Client: The target is a DUF6197 family protein from Streptomyces: MAPDEVLRKAATIIDRDGHNKYGSFAWPPPGDPNADSARIQPVEEAGRSAPVSATGAIERAAWGTVMEFALSTPNFDAQYAQCLQAQNYFLRWVRRNCAIWDVSSWNDDRDTTAEDVARALRQAARDWPAWSAAARA

The starting antibody Fv, with heavy (HC) and light (LC) chains each numbered sequentially, is: VH: QVQLQESGPGLVKPSETLSLTCSVSGASISSYASIWIRQPAGKGLEWIGRFSPFAKPGYNPSLRSRVTMSVDTSKNQFSLKLTSVTAADTAVYYCARLDSYLGEYGVFDYWGQGTLVTVSS VL: DIQMTQSPATLSASVGDRVSITCRASQSISEYLAWYQQKPGKAPKLLIYKASTLQSGVPSRFSGSGSGSEFTLTISSLQPDDFAIYYCQQGPYPPKTFGQGTKVEIK

This is the structural model for those sequences.
Amino acid sequence: MAPDEVLRKAATIIDRDGHNKYGSFAWPPPGDPNADSARIQPVEEAGRSAPVSATGAIERAAWGTVMEFALSTPNFDAQYAQCLQAQNYFLRWVRRNCAIWDVSSWNDDRDTTAEDVARALRQAARDWPAWSAAARA
Amino acid sequence: QVQLQESGPGLVKPSETLSLTCSVSGASISSYASIWIRQPAGKGLEWIGRFSPFAKPGYNPSLRSRVTMSVDTSKNQFSLKLTSVTAADTAVYYCARLDSYLGEYGVFDYWGQGTLVTVSS
Amino acid sequence: DIQMTQSPATLSASVGDRVSITCRASQSISEYLAWYQQKPGKAPKLLIYKASTLQSGVPSRFSGSGSGSEFTLTISSLQPDDFAIYYCQQGPYPPKTFGQGTKVEIK
Repeated sequence: MAPDEVLRKAATIIDRDGHNKYGSFAWPPPGDPNADSARIQPVEEAGRSAPVSATGAIERAAWGTVMEFALSTPNFDAQYAQCLQAQNYFLRWVRRNCAIWDVSSWNDDRDTTAEDVARALRQAARDWPAWSAAARA
Repeated sequence: QVQLQESGPGLVKPSETLSLTCSVSGASISSYASIWIRQPAGKGLEWIGRFSPFAKPGYNPSLRSRVTMSVDTSKNQFSLKLTSVTAADTAVYYCARLDSYLGEYGVFDYWGQGTLVTVSS
Repeated sequence: DIQMTQSPATLSASVGDRVSITCRASQSISEYLAWYQQKPGKAPKLLIYKASTLQSGVPSRFSGSGSGSEFTLTISSLQPDDFAIYYCQQGPYPPKTFGQGTKVEIK
């Protein structure tokens, strides 16, 4: 998958699974009816389906889970380069378009919303062909 | 290609609001972060803040309570307001923008010519 | 805020001299340092980014070095066009901050 395909998929993941701050995925997941008990869902399941940061969404787009659990996936190595390329591109895009040094600072800002994150991921995907062409020149 | 030009009153009375506009040609302001930087007399350069369509405005903490940035996408312009000015706000004000290749290093390649704003006290 | 400290504040030199300007950051900024040249009545002009990469159109007599918290701008053979004020700037950390400037003036 090229960076634009990964980022579009990550935006859909944010819309579907929700947005998280201060970590790649939420743990324990918000709204879990067992949040006050010892019966919390397995952490690996949260890696696949809990709210995610922008970084976690890109990872889930690449591996179906977050980096913490991706090592055990059968396609880890094959998709590692694609995930890294999309993450590096999105970092550069955030620096340029937001004037913010890193994705986590942007993602974790008090006022950042799930809508802001999904919109940024989609716009970065839309900008990729021009970035790719300019980089080769 | 990309050009920036500051405009606004060169003289502002103490306690009033300084208002400046940056007109941009050769690129859409809705696609990039918009920047204000100033240079007070006898001092170096001071970053004022940024506006981006993809993030909340970020302002220098030293000015944050007095600064508002805004955009008018139909005119391809972005603006600065600085309230309750004093003589310490006398400076040359620059608008700036990140380049697509250089922005990843946090540097400013596109600058306006600058405009002097004097706060008469 | 990251403090950017330049030295010297003023540097008197002759055409043809080799000159160097030092910039220190109050904490590591890796290699994300820029150098600007400013002439009277003009906006700053980017010379160097990423500590050592020359901006397009900048003469090869300009060079930059350093990483972490200490950086140097060098002009190998000073030309009349090089008498100006030079600023360093750190990229990573808001608020973005500049050094106080180094004036290079004719001896």

Consultant: All the structures and binding effects we discuss are computed, not measured.

Client: HC S31 in CDR-H1 grazes target R96 and N97, while HC L98 in CDR-H3 rests against R96 and A99. Is HC S31R + L98R neutral for binding?

Consultant: No, it's predicted to be very detrimental, with no reliable binding arrangement. Two arginines near target R96 may cause repulsion or crowding, but their effects can't be separated.

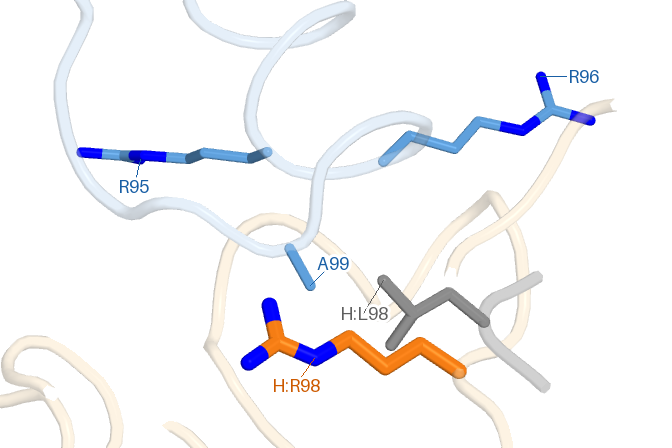
HC L98R near target R95, R96 and A99, with the old side chain gray, the new one orange and target residues blue. Each close-up shows one of several predicted models, with close polar atoms joined by dashes; a bond that most other predictions lack is treated as absent in the text.

Client: HC R50 in CDR-H2 hydrogen-bonds to the target's C98 backbone and lies against A99 and I100. Would HC R50E bind differently from the parent, our best design so far?

Consultant: Yes, far more weakly in the prediction, which finds no convincing complex. Glutamate is shorter, oppositely charged and unable to donate that hydrogen bond, so an anchor is probably lost.

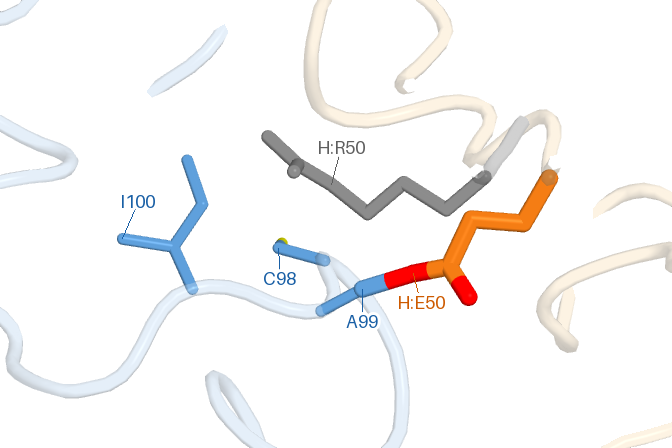
HC R50E with target C98, A99 and I100.

Client: HC D99 in CDR-H3 only brushes target R96. Which way does affinity move with HC D99E?

Consultant: Predicted affinity moves downward. Glutamate still only brushes R96, and HC Y101 gains contact with target W131. These contacts don't explain the loss.

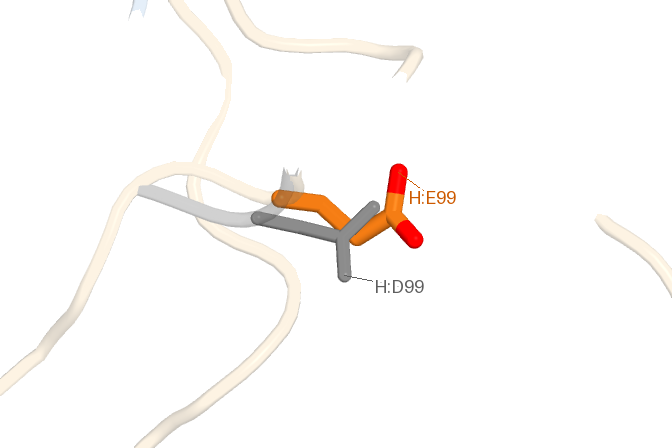
The HC D99E site, with no target residue close enough to draw.

Client: HC S100 in CDR-H3 skims target R96 and W131, and LC Y32 in CDR-L1 leans on target W101. Is HC S100R + LC Y32L neutral?

Consultant: No, it's expected to be very harmful, and the variant can't be placed with confidence. Positive charge near R96 or the loss of an aromatic partner for W101 could be responsible.

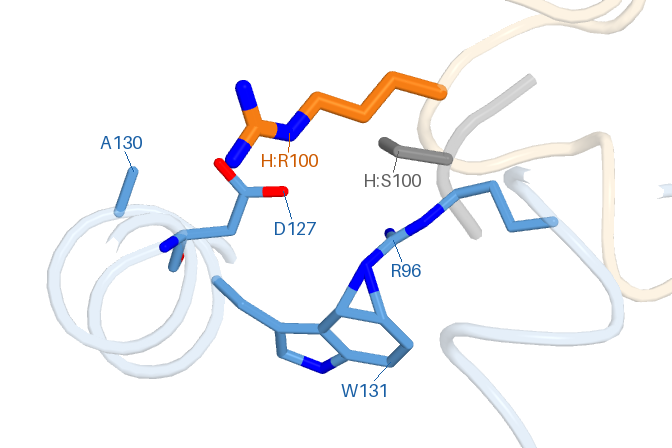
HC S100R with target R96, D127, A130 and W131.

Client: HC Y105 in CDR-H3 has marginal contact with target W101. Would HC Y105E change binding?

Consultant: Yes, modelled binding is weaker. Contact with W101 stays marginal, although the HC Y32 backbone gains a hydrogen bond to target N97. The cause is unclear; perhaps the tyrosine supports its loop.

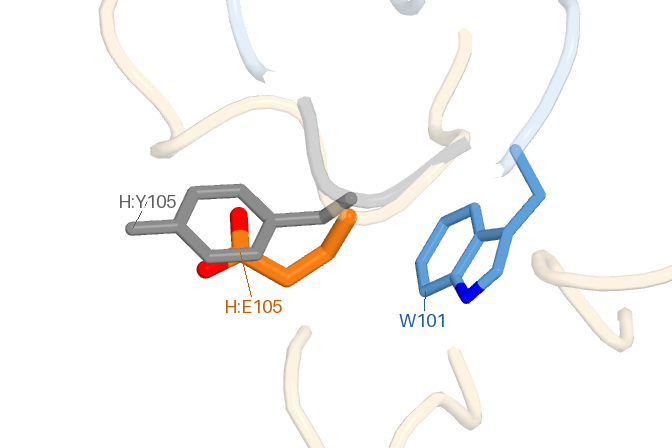
HC Y105E with target W101.

Client: HC S31 still just grazes target R96 and N97. Where does HC S31G take affinity?

Consultant: Upward, by prediction, so this variant becomes the parent. The glycine backbone hydrogen-bonds to both R96 and N97. Its flexibility may let the loop settle closer to that target helix.

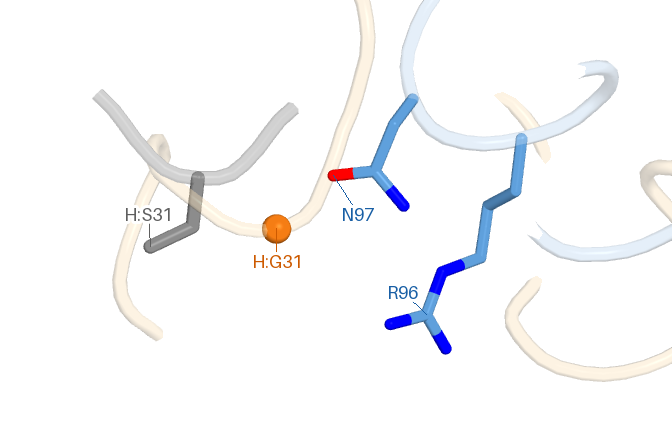
HC S31G with target R96 and N97.

Client: HC Y32 in CDR-H1 sits against target R96. Is HC Y32F a neutral mutation?

Consultant: No, the computed loss is large. Phenylalanine only skims R96 and N97. Since just the hydroxyl is removed, that group may help hold the ring in position.

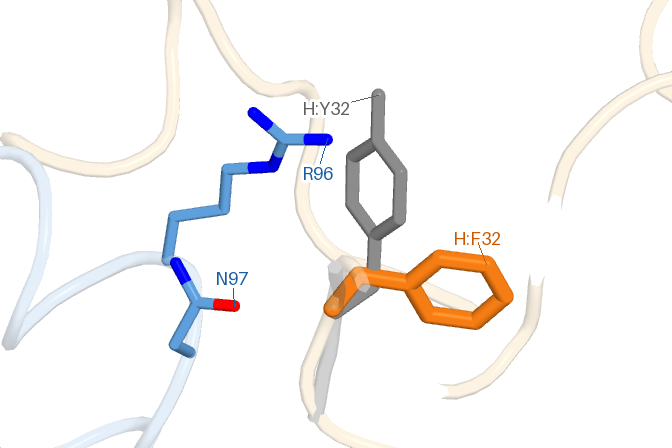
HC Y32F with target R96 and N97.

Client: LC G91 in CDR-L3 hardly reaches target W101. Would LC G91Q bind any differently from the parent?

Consultant: Yes, it's predicted to bind more strongly, and it joins HC S31G in the parent. Glutamine lies against W101, probably covering indole surface that glycine, lacking a side chain, cannot.

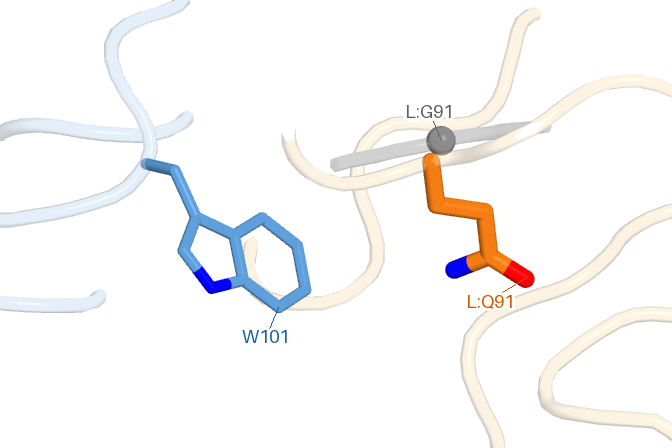
LC G91Q with target W101.

Client: The HC G31 backbone bonds to target R96 and N97, and HC L98 now contacts A99. Which direction does affinity move with HC G31S + L98T?

Consultant: Expected affinity rises. This becomes the parent, restoring serine and keeping LC G91Q. HC S31 has no consistent target contact, but T98 hydrogen-bonds to the target's R96 backbone. The HC D99 backbone also bonds to R96, while HC Y32 and S52 gain packing against target N97 and C98, respectively. Backbone bonds from HC A33 to target R96 and HC E104 to target R95 disappear. A small hydroxyl-bearing residue plausibly suits the target backbone here, though neither mutation is isolated.

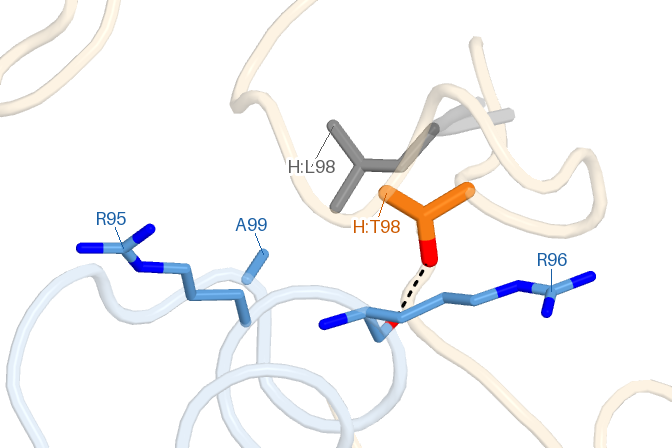
HC L98T with target R95, R96 and A99.

Client: HC Y105 remains at the fringe of target W101. Is HC Y105F neutral?

Consultant: No, it's strongly detrimental in the prediction. Yet phenylalanine nestles against target R95, A99, I100 and W101, and HC S31, A33 and R50 gain hydrogen bonds. Meanwhile, HC Y32 loses its packing against target N97, HC K56 its contact with D109, and HC D99 its backbone bond to R96. The ring may gain contacts at the expense of the wider fit. Both replacements here remove the phenolic hydroxyl, which may matter.

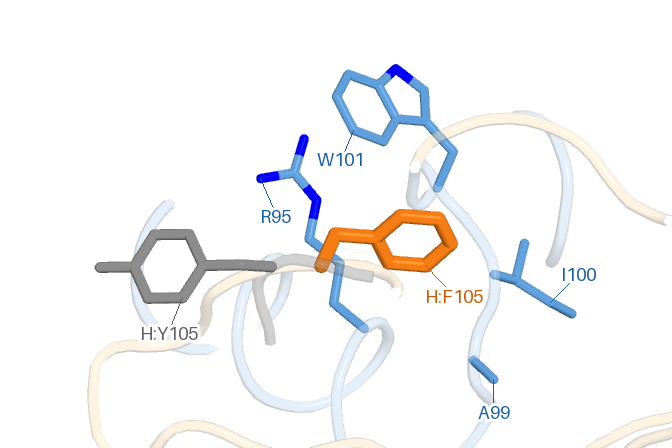
HC Y105F with target R95, A99, I100 and W101.

Client: HC Y32 now rests against target R96 and N97, its backbone bonding to N97. Would HC Y32N alter binding?

Consultant: Yes, computed binding is much weaker. Asparagine hydrogen-bonds to the R96 backbone, and HC S52 bonds to the target's C98 backbone. However, HC R50 loses its bond there, and HC A33 stops packing against C98 and A99. The tyrosine probably helps seat its neighbours.

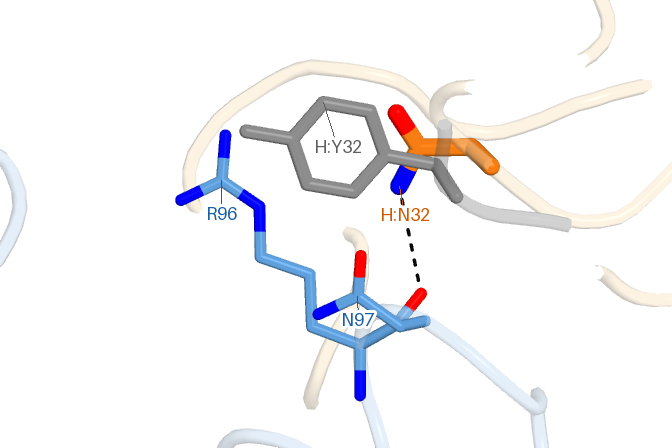
HC Y32N with target R96 and N97.

Client: In the parent, HC R50 holds the target's C98 backbone and touches A99 and I100. Which way does HC R50Y move affinity?

Consultant: Sharply downward, by prediction, with no dependable bound structure. With glutamate also faring badly, this site seems to need arginine's reach and hydrogen-bonding geometry.

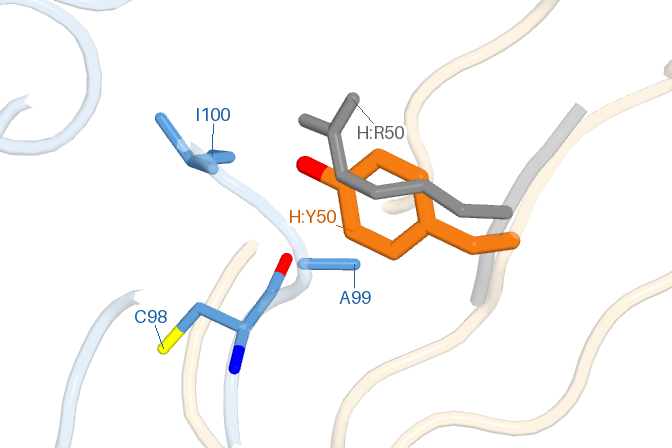
HC R50Y with target C98, A99 and I100.

Client: HC Y32 contacts target R96 and N97, and LC Y32 contacts target W101. Is HC Y32D + LC Y32I neutral?

Consultant: No, the modelled penalty is large, and no trustworthy complex emerges. Removing both rings probably strips packing from two patches. That fits the other HC Y32 variants, but the LC mutation's share is unknown.

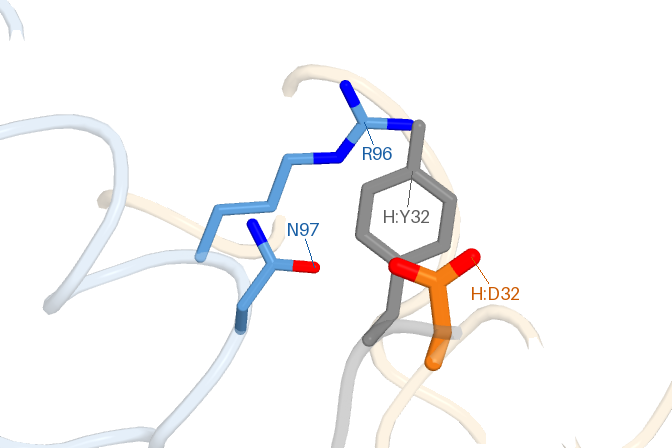
HC Y32D with target R96 and N97.

Client: HC E104 in CDR-H3 lies against target R92 and forms a salt bridge with it. Would HC E104F bind differently?

Consultant: Yes, it's expected to bind far more weakly, and its placement is uncertain. The likely cause is trading a charge pair for a bulky, uncharged ring in an arginine-rich patch.

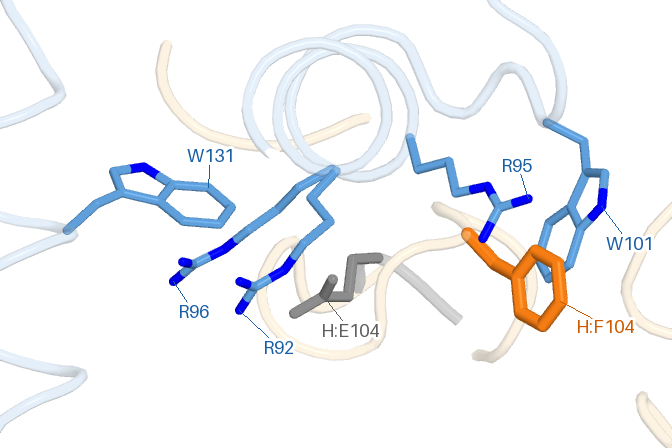
HC E104F laid onto the parent's pose, with target R92, R95, R96, W101 and W131.

Client: Which design comes out best overall?

Consultant: The one carrying HC L98T + LC G91Q, predicted to be far better than the start, with a confidently modelled interface: VH: QVQLQESGPGLVKPSETLSLTCSVSGASISSYASIWIRQPAGKGLEWIGRFSPFAKPGYNPSLRSRVTMSVDTSKNQFSLKLTSVTAADTAVYYCARTDSYLGEYGVFDYWGQGTLVTVSS VL: DIQMTQSPATLSASVGDRVSITCRASQSISEYLAWYQQKPGKAPKLLIYKASTLQSGVPSRFSGSGSGSEFTLTISSLQPDDFAIYYCQQQPYPPKTFGQGTKVEIK

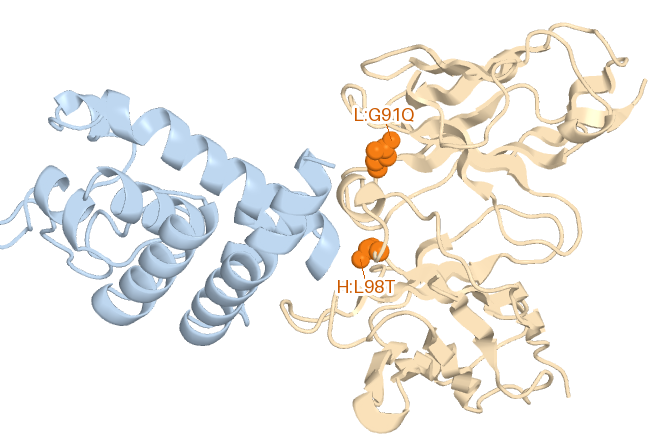
The whole final complex, with the target pale blue, the binder pale orange and side chains that differ from the start as orange spheres.

Client: What does this target want from a binder?

Consultant: The predictions favor hydrogen bonds to the target backbone from R96 to C98, surrounded by packing. That means tyrosine at HC 32, arginine at HC 50 and serine at HC 52, plus threonine at HC 98, whose support comes from a paired mutation. They also favor glutamate at HC 104 opposite target R92, and glutamine at LC 91 joining LC Y32 and P92 around target W101.

HC F54 lies against target W93, R119, A120 and Q123, and HC K56 forms a salt bridge with target D116. Like HC S52, both look worth keeping on contacts alone.

The predictions argue against replacing HC Y32, R50, E104 or Y105, against lengthening HC D99 and, less certainly, against adding arginines near target R96. Even exchanging tyrosine for phenylalanine can be costly, and extra contacts at one position need not improve predicted binding.